Substitutions in a minibinder against flagellar assembly factor FliW

The target is FliW from Microbacteriaceae: MTTTVEFLAAPVGLEPLRDFQLSPVDGADHLYALRSLADPDVRLYLLDGMLFPSYAPELTDEQAAELALRSSDDAALYLVVNPSTAQMTVNLLAPIVVNARSGRAAQVILEDKTWSIAAPLSGLI

The starting design is a minibinder of 92 residues: HLSLFEQVELVLKKMEKFMKKHGLTPSQFFGRHMDDGGVLSVYNPNGDFMVLILDENDKALYNGKASQLDKLSKKERKKISKQLQKIIKALN

Backbone model:
């Protein structure tokens, strides 16, 4: 299902773009394309955070308040996929958090710095 | 004349070289330079790695093991090769 997302601030490296469309990639389970509405040639690829059941990061109170999250049930987590010549990695340190009720989103840098910015996907599946 | 497996390896090498040449992070590369679709791969430490080949509309032309690419039908291999060659040319 395609969903409109509005970022509080542009994702890292995509300034000033804030309005995106999140849609499943046809033919690739759990993979989503995040495409800019203003510039449709701009996109990221995201994996659904539910693919990683042990990934349960904590947001700060300020981060949750900025996204108007009333509970953890309001939050959908997505992991930015990094290309690699050796293997695909995902960014566990800076998930994209979407308020599932409103479509308000942010790329959140977690305070727990033990999360890898380039976790190998092969080790997680 | 390269096999599809070899063409995938060439795309991955060119993607890395392109990002280094232009000082791009993966986010900047995907956000700015995936006009013709891209090749995403997942390394499997047990031998094979997975390959996702997308067209310009984010539709998968192939999603599976890299080792199975060259076992596809002649028609399918031609279609995938055409897409991979477009990506290779775009990554100069």
């Amino acid at each position: 299902m395609t969903t409109t997302v509005e970022f509080l601030a542009a994702p890292v490296g995509l300034e000033p773009l804030r309005d995106f469309q999140l849609s499943p990639v046809d033919g690739a389970d759990h993979l989503y394309a995040l495409r800019s509405l203003a510039d449709p040639d701009v996109r990221l690829y995201l994996l659904d955070g539910m693919l990683f059941p042990s990934y349960a990061p904590e947001l700060t109170d300020e981060q949750a308040a900025e996204l108007a999250l009333r509970s953890s049930d309001d939050a959908a987590l997505y992991l930015v996929v990094n290309p690699s010549t050796a293997q695909m990695t995902v960014n566990l340190l800076a998930p994209i958090v979407v308020n599932a009720r409103s479509g308000r989103a942010a790329q959140v840098i977690l305070e727990d710095k033990t999360w890898s910015i380039a976790a190998p996907l092969s080790g997680l599946i | 004349h390269l096999s599809l497996f070899e063409q995938v390896e060439l795309v991955l090498k060119k993607m890395e070289k392109f990002m280094k040449k232009h000082g791009l992070t993966p986010s900047q590369f995907f956000g700015r330079h995936m006009d013709d679709g891209g090749v995403l791969s997942v390394y499997n430490p047990n031998g094979d790695f997975m390959v996702l080949i997308l067209d310009e509309n984010d539709k998968a032309l192939y999603n599976g093991k890299a080792s199975q690419l060259d076992k596809l039908s002649k028609k399918e291999r031609k279609k995938i090769s055409k897409q991979l060659q477009k990506i290779i040319k775009a990554l100069n």

The site on FliW is mostly strands and loops. Its strands supply L31, A33, R35, V42 to Y45, and V81. Around them lie the loops from V25 to D29 and from N82 to M88, the loop residues G13, L14, D39 and D41, and the helical L121 and S122.

Every structure and effect reported here is a computed prediction, not a measurement. Each design is made from the best one so far, called the incumbent, and is compared with it. The first incumbent is the starting design, which cannot be placed on FliW with confidence.

Design 1 makes L54R in the binder's second strand, where the leucine has no reliable contacts to report. What is the expected affinity change?

Result: A predicted decrease, so L54 stays. The variant cannot be placed reliably either, and no contacts explain the cost of trading a hydrophobic side chain for a charged one.

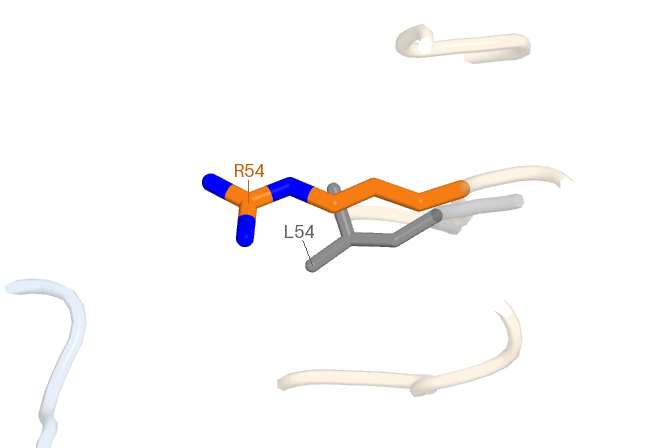
L54R, with the old binder laid onto the new pose and no target residue near enough to draw; close-ups show the old side chain gray, the new one orange and target residues blue. Only one of the repeated predictions is pictured each time, with dashes for its possible hydrogen bonds; the discussion ignores those that don't recur across predictions.

Design 2 makes L12Y in the binder's first helix, where the leucine's partners are likewise unknown. Is it correct to say that this variant outperforms the incumbent in predicted binding?

Result: No; predicted performance is on par, and L12 stays. The larger, aromatic side chain leaves the binder's placement unresolved.

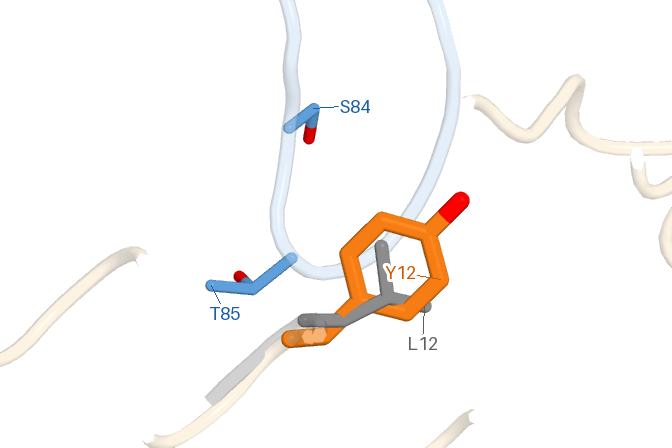
L12Y beside target S84 and T85.

Design 3 puts a short, acidic side chain at the same helical position. How does L12D stack up against the incumbent on modelled binding?

Result: Roughly level, so L12 is again retained. Because the binding mode is still uncertain, the tie says little about what this position would prefer in a formed interface.

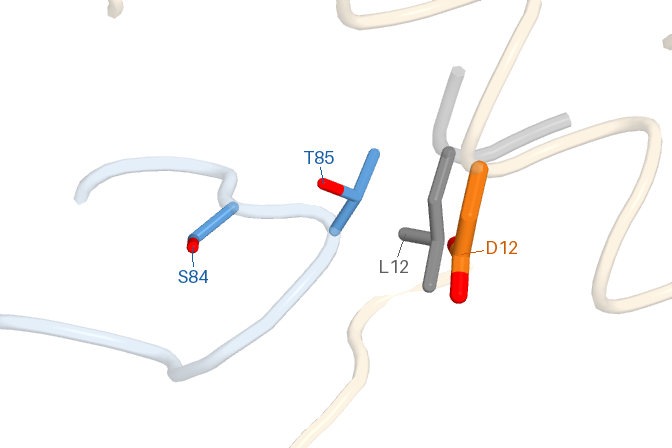
L12D beside target S84 and T85.

Design 4 makes D58Q/N63S, removing a charge from a binder loop and shortening a polar side chain in the third strand. Neither original residue has dependable contacts. What is the expected affinity change?

Result: A predicted decrease, and both substitutions are dropped. With no trustworthy model of the complex, and both changes made together, the loss cannot be traced to either.

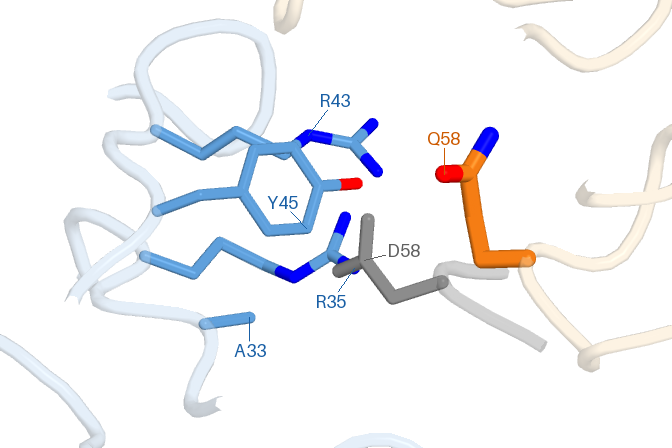
D58Q with target A33, R35, R43 and Y45.

Design 5 makes D35K/Y43L, reversing a charge in a binder loop and replacing an aromatic ring in the first strand. The partners of both old residues are uncertain. Is this variant predicted to outperform the incumbent in binding FliW?

Result: Yes, by a large margin, and D35K/Y43L becomes the incumbent. The binder now has a defined position. Its K35 rests against target D41 and forms a backbone hydrogen bond to target R43, while its L43 only grazes target A86, Q87 and S122. Lysine plausibly suits the acidic D41 better than aspartate does, and leucine may relieve crowding, but neither substitution can be credited separately.

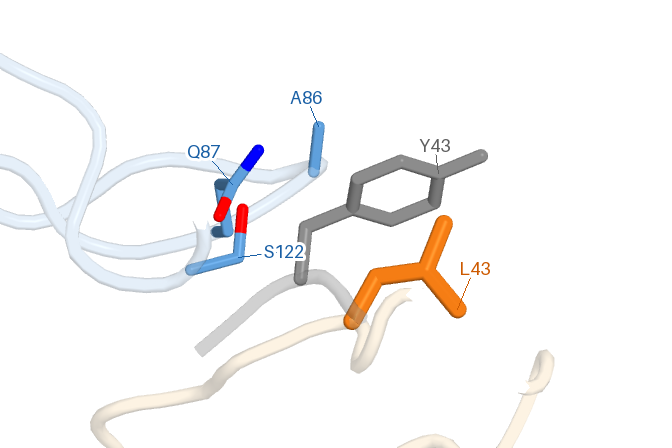
Y43L with target A86, Q87 and S122.

Design 6 makes S41M/A60Y. Binder S41, in the first strand, shares a backbone hydrogen bond with target M88. Binder A60, in a loop, bonds in the same way to target D26 and lies against G27. How does the variant stack up on predicted binding?

Result: Far behind the incumbent, and it is discarded. The binder can no longer be positioned confidently. Both small residues sit where the two backbones meet, so added bulk at either or both may hold the chains apart.

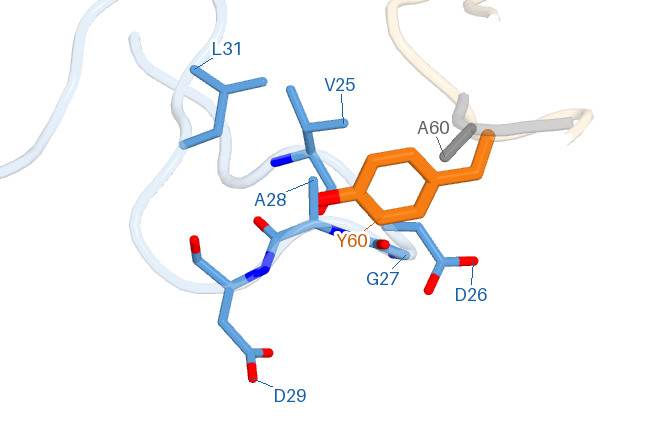
A60Y, with the variant laid onto the earlier design's pose, near target V25 to D29 and L31.

Design 7 makes E16I in the binder's first helix, where the glutamate touches target T85 and hydrogen bonds to it. What is the expected affinity change?

Result: None to speak of in the prediction, so E16 stays. Isoleucine gives up the hydrogen bond but lies along target P83, S84 and T85, and binder S41 gains a hydrogen bond to the backbone of target A86. The gains and the loss may roughly cancel.

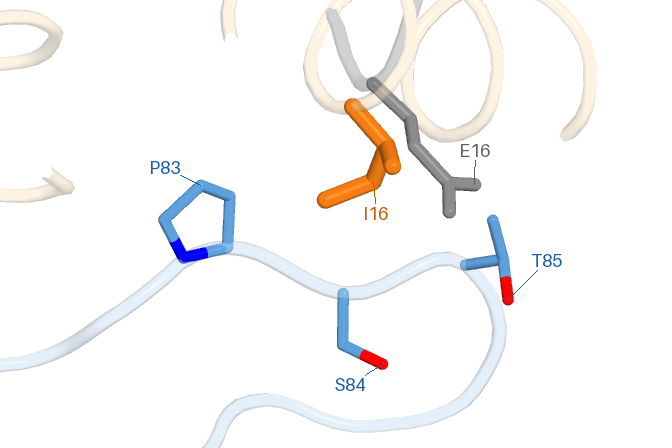
E16I with target P83, S84 and T85.

Design 8 makes P26N in the binder's second helix, where the proline rests on target N82 and P83. Is it correct to expect this variant to bind better than the incumbent?

Result: No; the two are predicted to perform alike, and P26 stays. Asparagine keeps both partners and adds a hydrogen bond to N82. Such a bond may yield little because the polar groups must give up bonds to water to form it.

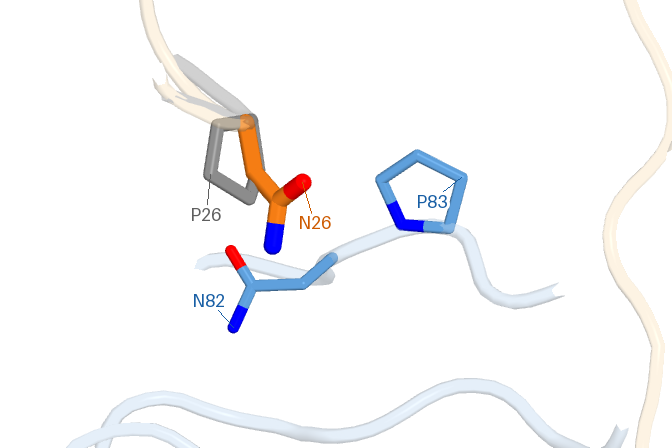
P26N with target N82 and P83.

Design 9 makes V42H in the binder's first strand, where the valine contacts target M88. How does it compare with the incumbent on modelled binding?

Result: Ahead of it, and V42H is carried forward. Histidine keeps the contact with M88 and also reaches target L121. Its ring extends farther than valine does, so the gain probably comes from covering more of this hydrophobic patch.

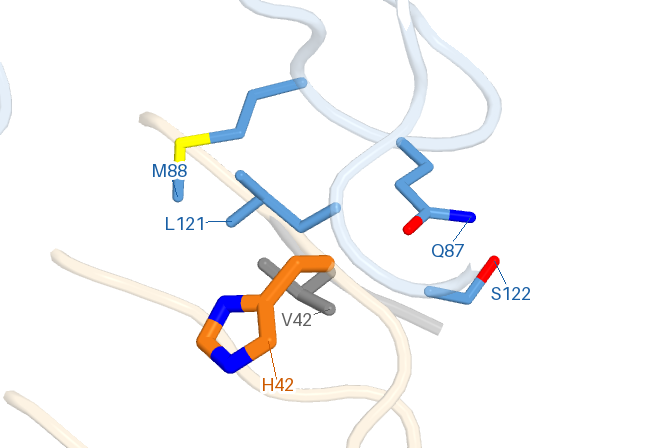
V42H with target Q87, M88, L121 and S122.

Design 10 makes L52I in the binder's second strand, where the leucine sits against target A28. What is the expected affinity change?

Result: A predicted increase, and L52I joins the incumbent. Isoleucine still meets A28, and binder L40 gains a contact with target L31. Side chains branched at the beta carbon favor strands, so isoleucine may steady the sheet and help seat its neighbors.

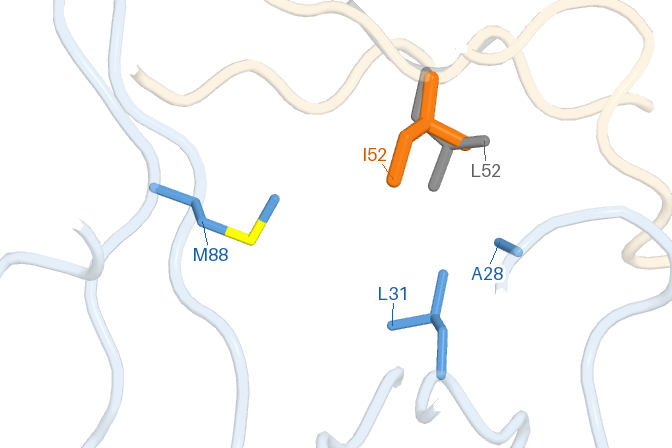
L52I with target A28, L31 and M88.

Design 11 makes F30A in the binder's second helix, where the phenylalanine lies against target Y45, V81, N82 and P83. Is it correct to say that F30A outperforms the incumbent in predicted binding?

Result: Yes; it does, and F30A is kept. Alanine touches only P83. Binder L12 and M19 also lose their contacts with target T85 and P83, respectively, and binder M34 loses its backbone hydrogen bond to target R43. These losses do not explain the improvement. One possibility is that the ring is too bulky to let the rest of the binder settle comfortably.

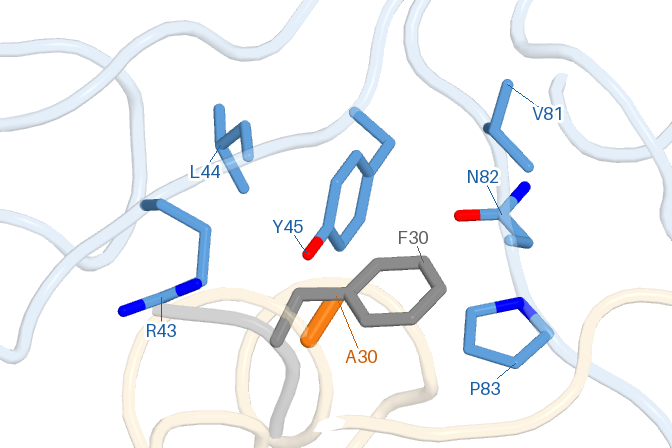
F30A with target R43 to Y45 and V81 to P83.

Design 12 makes F49Y in the binder's second strand, where the phenylalanine just brushes target A86. How does it stack up against the incumbent on computed binding?

Result: Roughly level, so F49 stays. Tyrosine makes the same glancing contact, and its hydroxyl probably finds little to do at the edge of the interface.

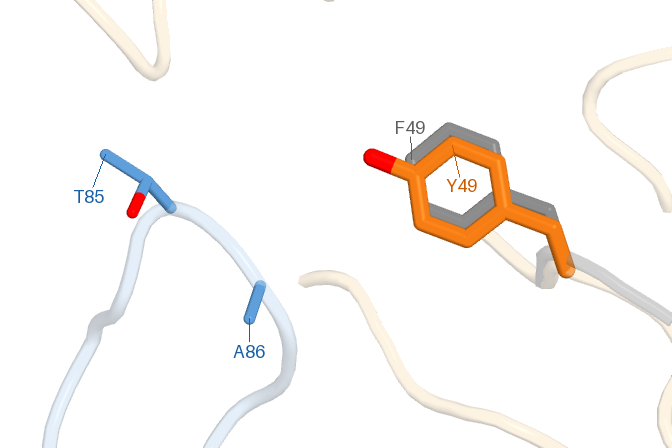
F49Y near target T85 and A86.

Design 13 makes D58V in a binder loop. The aspartate forms salt bridges with target R35 and R43, hydrogen bonds to target Y45, and rests against A33 and Y45. What is the expected affinity change?

Result: A predicted decrease, and D58 is retained. Valine touches target V25, A33 and R35 but makes none of the aspartate's polar interactions, and the backbone hydrogen bond from binder E56 shifts from target R35 to R43. The arginines likely favor a negative charge here. That reading also fits the decline with D58Q/N63S, although that pair does not isolate the position.

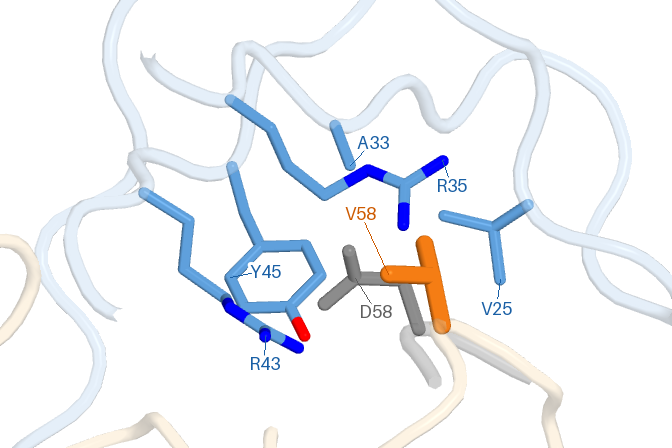
D58V with target V25, A33, R35, R43 and Y45.

Design 14 makes M15R/K35Q. Binder M15, in the first helix, contacts target P83, and the binder's loop residue K35 contacts target D41. Is this variant predicted to outperform the incumbent?

Result: No; performance is on par, and neither substitution is kept. Both contacts persist, and R15 adds a hydrogen bond to the backbone of target S84. Binder R32 gains a hydrogen bond to the backbone of target G13, and binder L40 meets target Y45. The tie suggests that a positive charge at binder position 35 is not essential, though the two changes could offset each other.

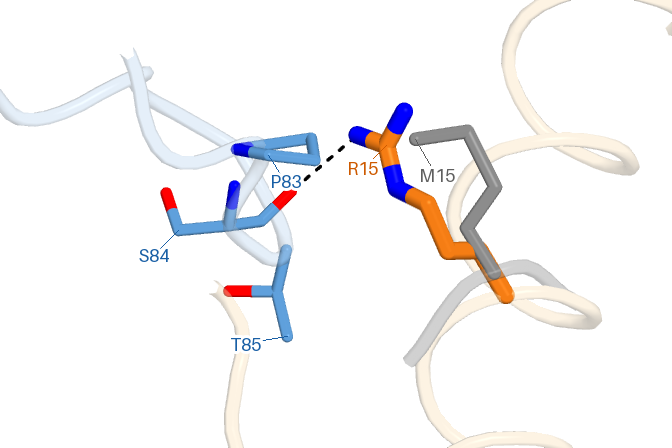
M15R with target P83, S84 and T85.

Design 15 makes G31A in the binder's second helix, where the glycine's backbone hydrogen bonds to that of target R43. How does it fare against the incumbent on predicted binding?

Result: Ahead of it, and G31A is carried forward. The backbone bond remains, binder L12 regains its contact with target T85, and binder S41 hydrogen bonds to the backbone of target S84. Alanine favors a helix more than glycine does, so it may hold this segment in a shape that fits FliW.

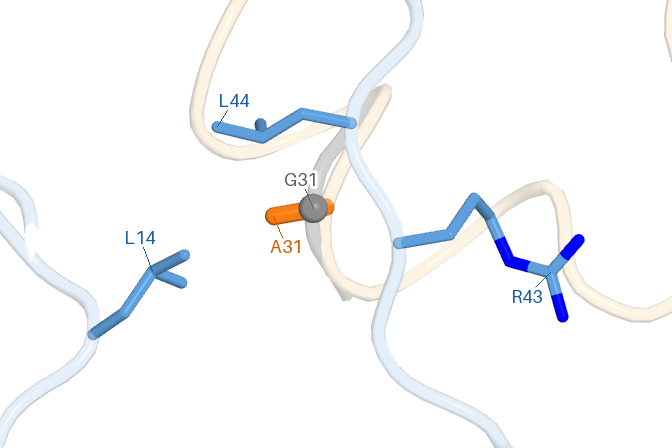
G31A with target L14, R43 and L44.

Design 16 makes E16K, reversing a charge in the binder's first helix, where the glutamate now simply leans on target T85. What is the expected affinity change?

Result: Next to none is predicted, so E16 stays. Lysine also leans on T85. Binder M15 gains contacts with target P83 and S84, and binder R32 forms a salt bridge with target D39, without a net benefit. Together with E16I, this suggests that charge matters little at position 16.

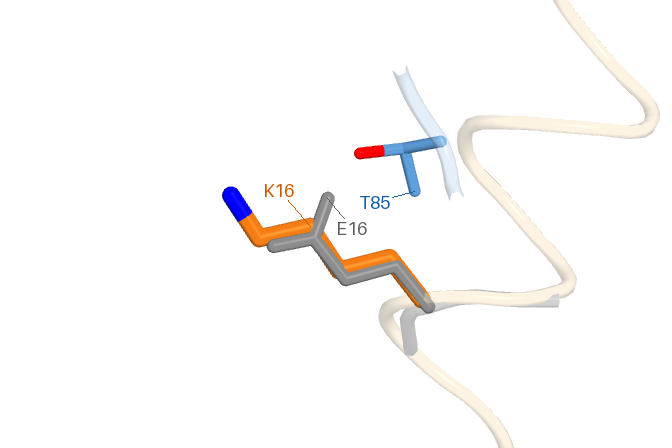
E16K beside target T85.

Design 17 makes E16S/P26I. Binder E16, in the first helix, contacts target T85, and binder P26, in the second, contacts target N82 and P83. Is it correct to say that this variant outperforms the incumbent in modelled binding?

Result: No; it is predicted to underperform by a wide margin and is discarded. S16 scarcely reaches T85, and binder L12 loses its contact there, while I26 keeps the proline's partners. Reduced cover of T85, or a branched side chain disturbing the second helix, could be responsible. Each position tolerates other replacements, and this pair does not show which change does the harm.

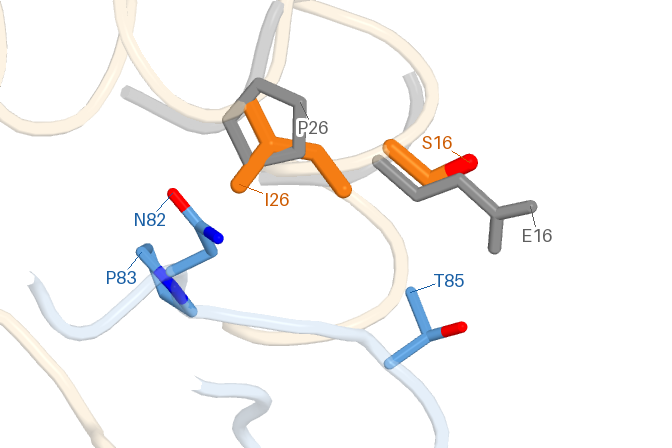
E16S/P26I with target N82, P83 and T85.

The best overall is design 15, which carries F30A/G31A/D35K/V42H/Y43L/L52I. It ranks far above the starting design in predicted binding, and its interface is modelled with confidence.

Its sequence is: HLSLFEQVELVLKKMEKFMKKHGLTPSQFAARHMKDGGVLSHLNPNGDFMVIILDENDKALYNGKASQLDKLSKKERKKISKQLQKIIKALN

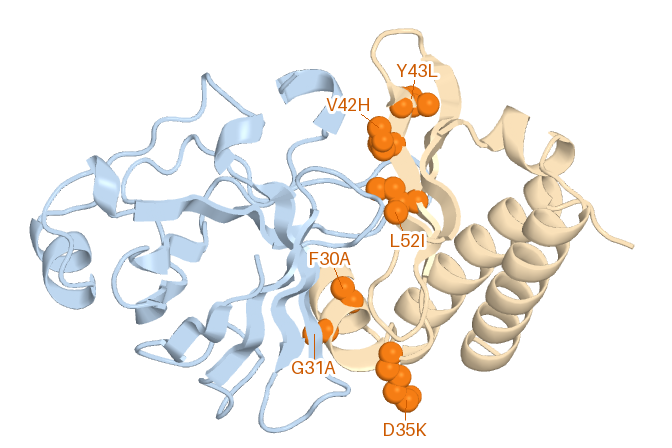
The whole final complex, with FliW pale blue, the binder pale orange and the side chains that differ from the start as orange spheres.

The predictions favor a binder that brings its backbone close to FliW. Binder A31, S41 and A60 form backbone hydrogen bonds with target R43, M88 and D26, respectively, and all have small side chains. In the second helix, alanine is preferred to phenylalanine at position 30 and to glycine at 31. The best supported polar anchor is an aspartate at binder position 58, facing target R35, R43 and Y45.

The binder's strands supply much of the packing. Histidine at 42 is favored for the patch at target M88 and L121, and isoleucine at 52 for target A28 and L31. Binder L40, never varied, lies against target L31, V81, P83 and M88, while binder M34 and L54 meet target Y45. Binder K35, beside target D41, and L43 are favored as a pair. Binder L12, E16 and P26 line the target loop from N82 to T85, where the single substitutions tried at 16 and 26 make little difference.

The predictions argue against valine in place of the acid at binder position 58, arginine at 54, and the pairs D58Q/N63S and, above all, S41M/A60Y and E16S/P26I. Extra hydrogen bonds at the rim bring no clear predicted gain. What they favor is small side chains where the backbones meet, snug packing from the strands, and a negative charge beside the target's arginines.